Scientist: The target is SAR-endolysin: MNKPLRGAALAAALAGLVALEGSETTAYRDIAGVPTICSGTTAGVKMGDKATPEQCYQMTIKDFQRFERIVLDAIKVPLNVNEQTALTFFCYNVGPVCTTSTAFKRFNQGRATEGCQALAMWNKVTINGQKVVSKGLVNRRNAEIKQCLEPSSQYSSLLW

The starting minibinder is: SLEREIMALRNFYFKLQVDIEFMESTAGKDKDTKKRIKKDKKKAKIIKKLTKILRKILIELNQ

Co-folded model of the target and the binder:
Amino acid sequence: MNKPLRGAALAAALAGLVALEGSETTAYRDIAGVPTICSGTTAGVKMGDKATPEQCYQMTIKDFQRFERIVLDAIKVPLNVNEQTALTFFCYNVGPVCTTSTAFKRFNQGRATEGCQALAMWNKVTINGQKVVSKGLVNRRNAEIKQCLEPSSQYSSLLW
Amino acid sequence: SLEREIMALRNFYFKLQVDIEFMESTAGKDKDTKKRIKKDKKKAKIIKKLTKILRKILIELNQ
């Protein structure tokens, strides 16, 4: 049974959600020119599309669920919750091509620690036809690796 | 679930940081790009604060 949320914390969460409403509700072109909406959704998005903040959250949750399934279908060995969550977060970022990664190969070989560490290989963006290391992606991969390597616990998915 | 919502916000935060980095490295002088950078930096701050609050709530719910 869940404890009731504290009123001040709930009010702050709602204010944060309202603040996000006005910024991602209309389709825009991302840095690669791809029509994008909400928090990075591109599937089926056309310029001129609109979404409410609630629609944005539901689309994002559906995308996470889709990538969760992709991970579970592609990894043939048991995963703990930290590994599964980290791989899902990784796949959400890089797309379904994540299943071809060295990380996935190492996991399927039963080499989970090496699999987690191999996420670091995915740290580049393309600028003017050249692959360049992105500090933002390095930081994201490090957060994913830290979560992936964390001993199993019910709070691990909350770490930055 | 709350856990998945926190993960979605984390995803958005990291996406904004990569986008800001890219725009700062390539656009410099464009007025519309500078406006977008400022807007995205504000969103990233809000998302980080919101995620910290939601994490605190989730921890309390599991105790």

Every structure here is modeled, so each binding effect is a prediction, not a measurement.

The first trial changes binder M7, which rests against target T85 and F89. Is M to Q at position 7 expected to enhance or reduce affinity?

Colleague: Expected to reduce it sharply. No reliable bound arrangement emerges. A polar amide probably suits the greasy surface around target F89 poorly.

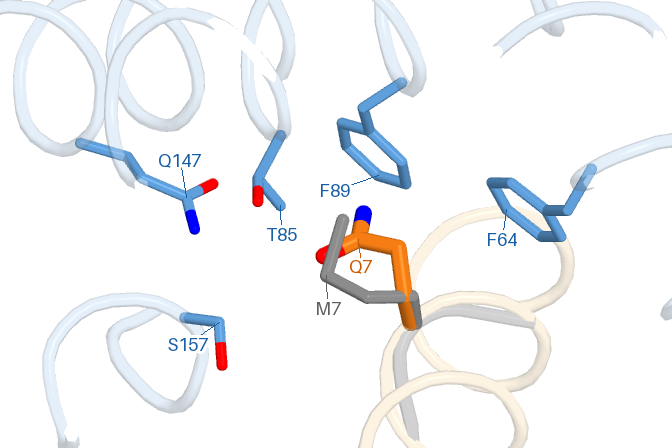
M to Q at position 7 overlaid on the parent pose near target T85 and F89, with the old side chain gray, the new orange and target residues blue. Dashes in these pictures mark polar contacts in a single prediction; the discussion ignores those that don't recur across predictions.

Scientist: Binder A8 touches target F64, and binder L50 touches target G16. How do A to G at position 8 and L to M at position 50 change affinity?

Colleague: They probably lower it, and the binder's placement becomes uncertain. Glycine may loosen the first helix, though either mutation could be responsible.

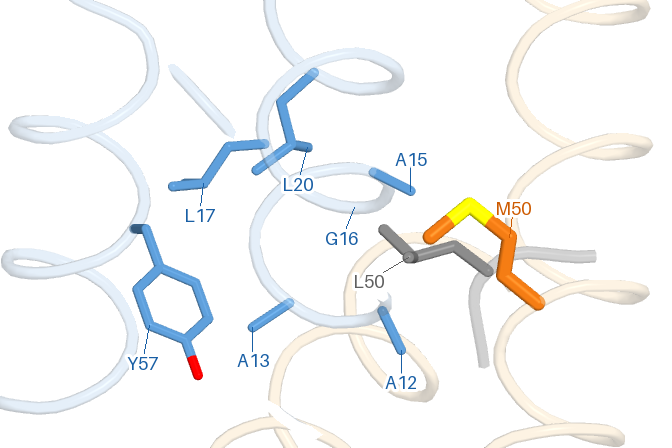
L to M at position 50, near target A13, G16 and L20.

Scientist: Take I to Y at position 6, D to Q at position 19 and I to M at position 53. Only D19 has a steady partner, target I31. Good idea or bad for binding?

Colleague: Bad idea; predicted binding drops steeply. There is no dependable complex, and the old contacts don't explain so large a loss.

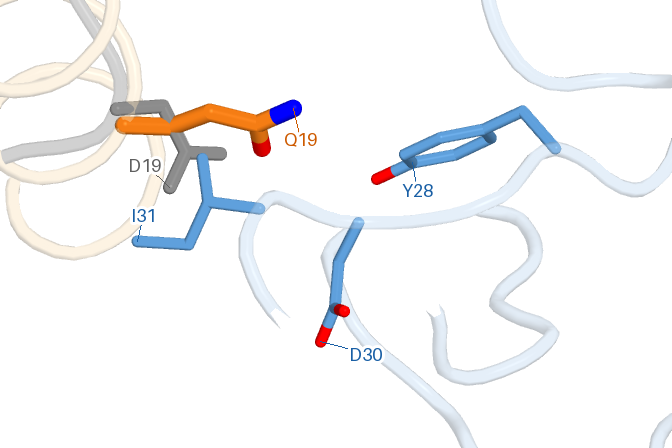
D to Q at position 19, overlaid near target Y28, D30 and I31.

Scientist: Binder L50 and T51 lie against target G16 and W160, respectively. Choose a label for L to D at position 50 with T to E at position 51: beneficial, detrimental or neutral.

Colleague: Strongly detrimental, by prediction, with no clear docking. Burying neighboring negative charges against nonpolar surface is likely costly.

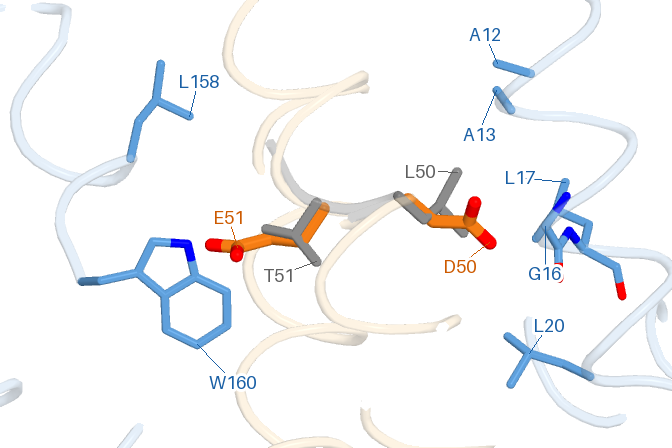
L to D at position 50 and T to E at position 51, overlaid near target G16 and W160.

Scientist: Binder K15 meets target G40, while binder I46 grazes target A19. Should K to A at position 15 with I to M at position 46 enhance or reduce affinity?

Colleague: A large reduction is expected. The binder finds no convincing position. Losing lysine's reach may matter, but the two effects can't be separated.

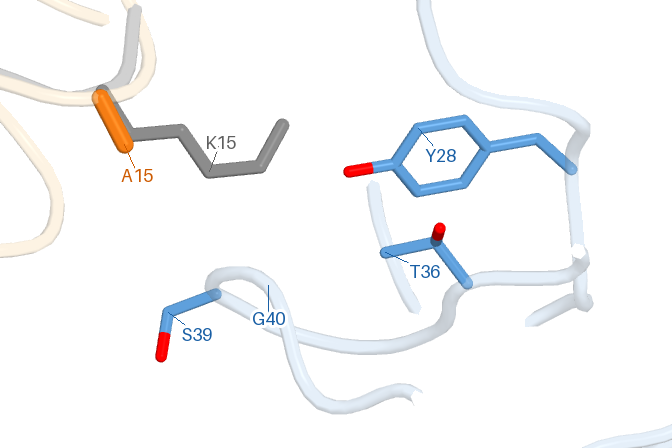
K to A at position 15, overlaid near target Y28, S39 and G40.

Scientist: Binder R36 leans on target Y28. How does R to M at position 36 change affinity?

Colleague: It probably lowers it greatly, leaving the complex unresolved. Methionine keeps much of the length, which suggests that arginine's charged, hydrogen-bonding tip matters.

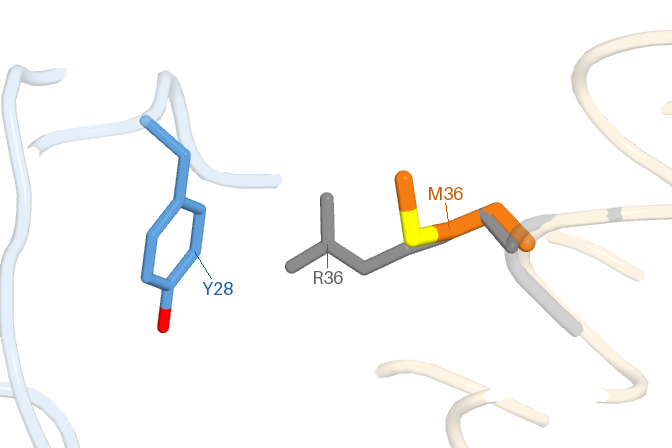
R to M at position 36, overlaid beside target Y28.

Scientist: Binder E21 hydrogen-bonds to target S134 and the backbone of K135 and G136; binder K43 touches target S23. E to W at position 21 with K to R at position 43: good idea or bad?

Colleague: Bad idea; computed binding falls a long way, with no trustworthy arrangement. Tryptophan can't accept hydrogen bonds as glutamate does, making it the likelier culprit, though it isn't tested alone.

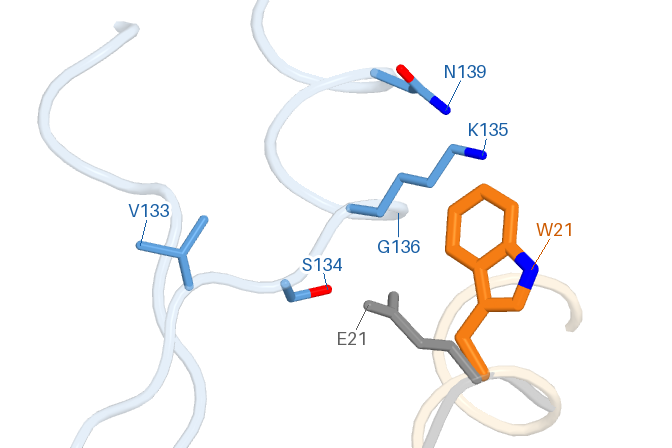
E to W at position 21, overlaid near target S134, K135 and G136.

Scientist: Binder N11 sits among target F64, F89 and Y92 and hydrogen-bonds to R140. Binder E60 only brushes target K3. Which label fits N to W at position 11 with E to W at position 60?

Colleague: Predicted to be severely detrimental. The new contacts are uncertain, but tryptophan may be too bulky for the enclosed space at position 11.

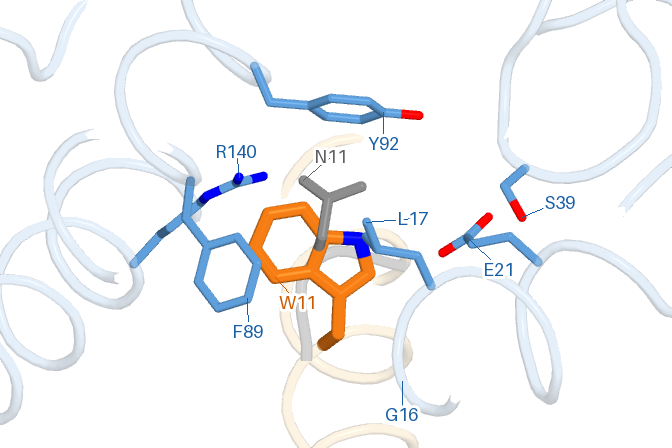
N to W at position 11, near target F89, Y92 and R140.

Scientist: Binder E5 hardly reaches target I61. Is E to P at position 5 expected to be affinity-enhancing or affinity-reducing?

Colleague: Expected to be enhancing, and this becomes the parent sequence. P5 nestles against target L10, A13 and Y57. Binder A8 gains target Y57, and binder K15 moves from target G40 to S39. Proline is often tolerated near a helix's start, and its nonpolar ring probably suits this patch better than a charge.

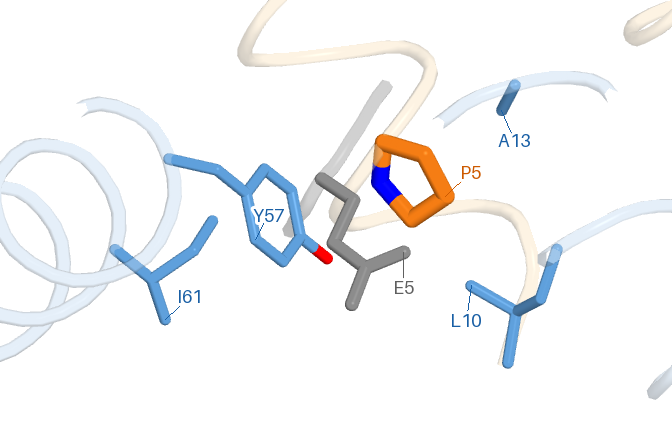
E to P at position 5, near target L10, A13 and Y57.

Scientist: Binder M7 now touches target F64 and T85, and binder F14 contacts target F89, N139, R140 and A143. How do M to V at position 7 and F to D at position 14 change affinity?

Colleague: They probably lower it drastically, and no credible complex remains. Aspartate puts a charge where an aromatic ring fits, while valine is shorter and less helix-friendly than methionine. Both may contribute.

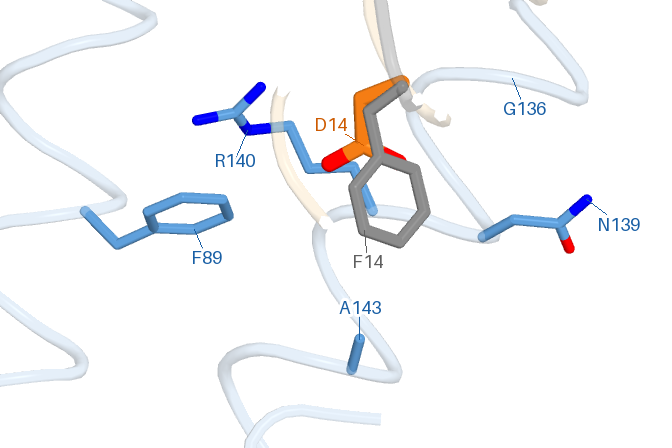
F to D at position 14, overlaid near target F89, R140 and A143.

Scientist: Consider M to W at position 7, N to I at position 11 and L to S at position 50. On the target, the methionine touches F64 and T85, the asparagine bonds to S39 and R140 beside F89 and Y92, and the leucine skims G16. Good idea or bad?

Colleague: Neither, really. Predicted binding holds about steady, so the parent sequence stays. The binder shifts: its W7 meets target F64 and F89, its I11 meets target T60, F89 and Y92, and its S50 makes only glancing contact. New nonpolar packing may offset the lost hydrogen bonds.

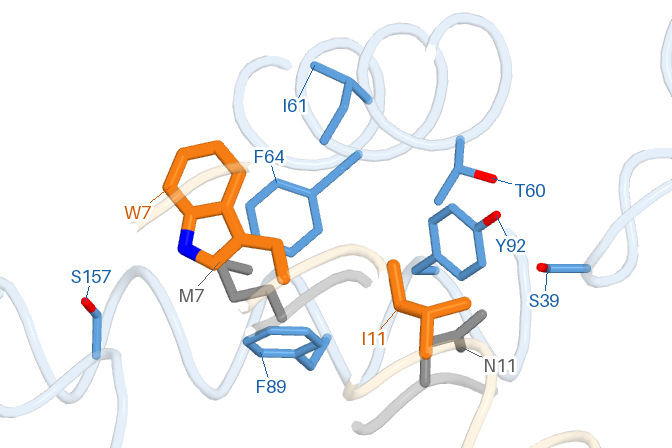
N to I at position 11 and M to W at position 7, near target F64, F89 and Y92.

Scientist: Binder E3 grazes target Q154, binder F12 touches target E21 and S39, and binder R55 has no steady partner. Choose a label for E to L at position 3, F to I at position 12 and R to V at position 55.

Colleague: Beneficial, by prediction, and all three enter the parent sequence. L3 reaches target T85, V55 meets target L158 and L159, and I12 just brushes target S39. Binder I59 also gains target Y155. Replacing charges with nonpolar groups plausibly extends the interface, though no single mutation can take the credit.

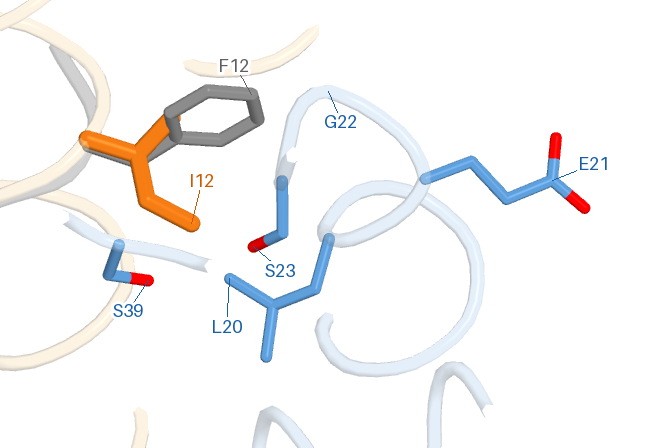
F to I at position 12, near target L20, E21 and S39.

Scientist: Binder L61 rests on target L5. Is L to M at position 61 expected to enhance or reduce affinity?

Colleague: Expected to do neither, so leucine stays. M61 holds no steady contact, suggesting that this peripheral interaction contributes little.

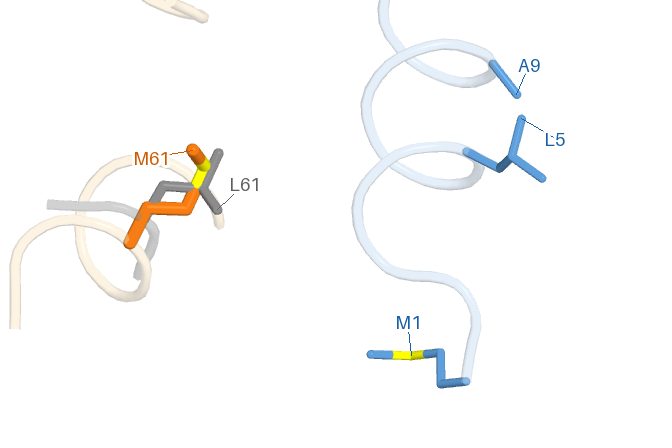
L to M at position 61, near target M1, L5 and A9.

Scientist: Binder R4 lies along target I61 and Q65, while binder I47 now lacks a steady contact. How do R to M at position 4 and I to A at position 47 change affinity?

Colleague: They probably raise it, and both are carried forward. M4 sits against target F64 and Q65, and A47 lightly touches target L20. Binder P5, M7 and A8 gain target L14, T88 and L17, respectively, although P5 loses target Y57. The pair may let the first helix settle more snugly.

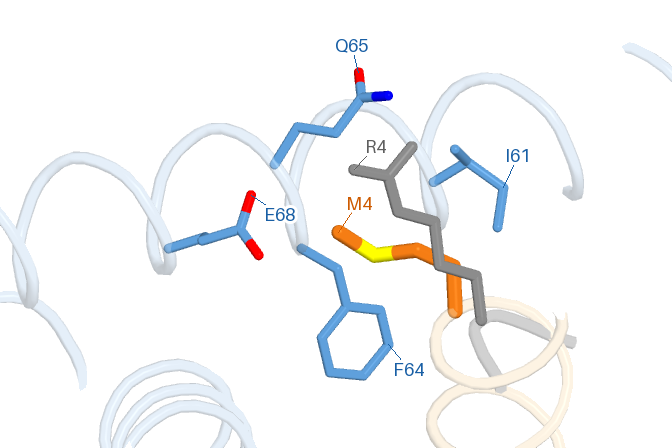
R to M at position 4, near target I61, F64 and Q65.

Scientist: Binder L3 now touches target Y155, binder M4 target F64 and Q65, and binder A8 target L17. L to F at position 3, M to Q at position 4 and A to G at position 8: good idea or bad?

Colleague: Bad idea; modeled binding drops. F3 finds target T85 and L158, Q4 trades its contacts for target I61, and G8 merely skims its neighbors. Poorer nonpolar packing at positions 4 and 8 may be the cause. Glycine at position 8 again accompanies a loss, though never on its own.

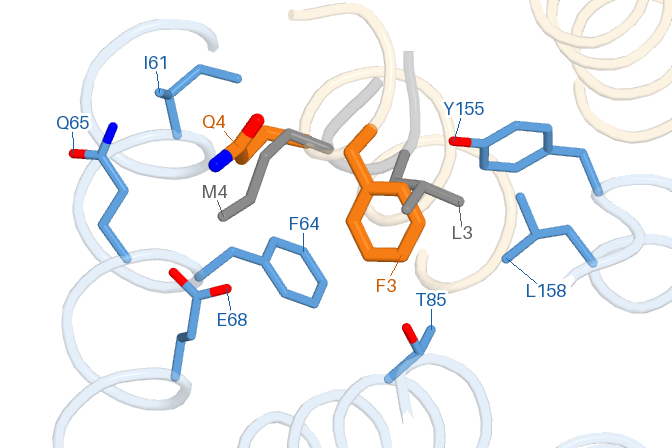
M to Q at position 4 and L to F at position 3, near target I61, F64, T85 and L158.

Scientist: Binder R10 lies against target F89, L158 and W160 and hydrogen-bonds to Q147. Binder K15 bonds to target Y28 and touches S39. Label R to M at position 10 with K to I at position 15: beneficial, detrimental or neutral?

Colleague: Predicted to be heavily detrimental, with no well-defined binding mode. Neither replacement can keep those hydrogen bonds, and both remove positive charge, which may explain the loss.

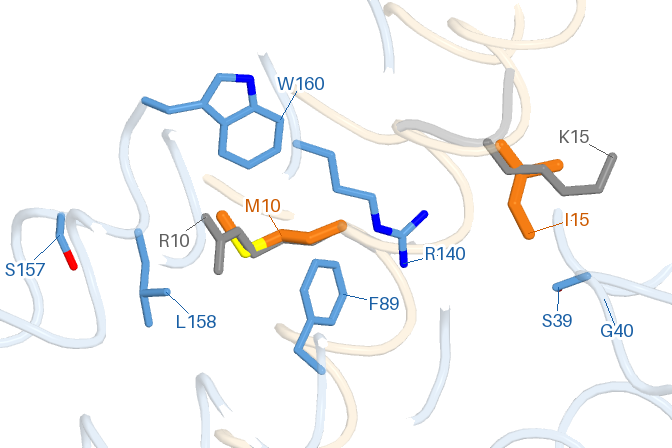
R to M at position 10 and K to I at position 15, overlaid near target S39, F89 and W160.

Scientist: Which design ranks highest overall?

Colleague: The one carrying L3, M4, P5, I12, A47 and V55. It has a confidently modeled interface and is predicted to bind far better than the start: SLLMPIMALRNIYFKLQVDIEFMESTAGKDKDTKKRIKKDKKKAKIAKKLTKILVKILIELNQ

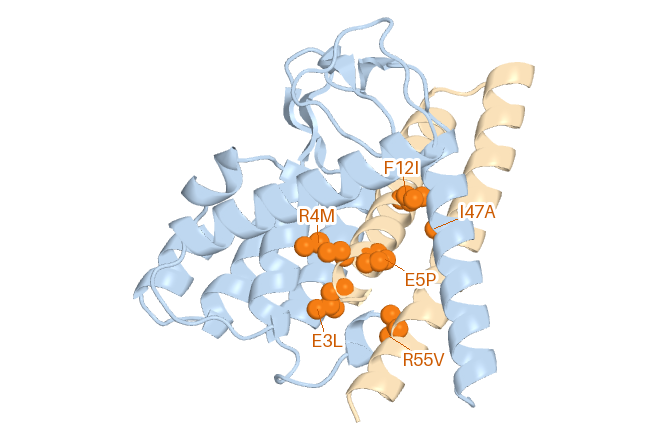
The final complex, with the target pale blue, the binder pale orange and side chains that differ from the start as orange spheres.

Scientist: What does this target want from a binder?

Colleague: The predictions favor nonpolar side chains early in the first helix: binder L3, M4, P5, M7 and A8, facing target L14, L17, F64, F89 and Y155. Of the improving mutations, only the proline is tested alone. Farther along, the favored design keeps aromatic F14 beside target F89 and R140. Its second helix offers uncharged L50, T51 and V55 to target G16 and the tail from L158 to W160.

Around that packing, the predictions favor keeping polar partners. Binder R10 bonds to target Q147, binder N11 to target S39 and R140, binder K15 to target Y28, and binder E21 to target S134 through G136. Binder R36 forms a salt bridge with target E24, and is the only one of these mutated alone.

They argue against glutamine at position 7 and methionine at 36. Less certainly, because the mutations come in combination, they disfavor acids at 14, 50 and 51, glycine at 8, tryptophan at 11 or 21, and nonpolar replacements at 10 and 15.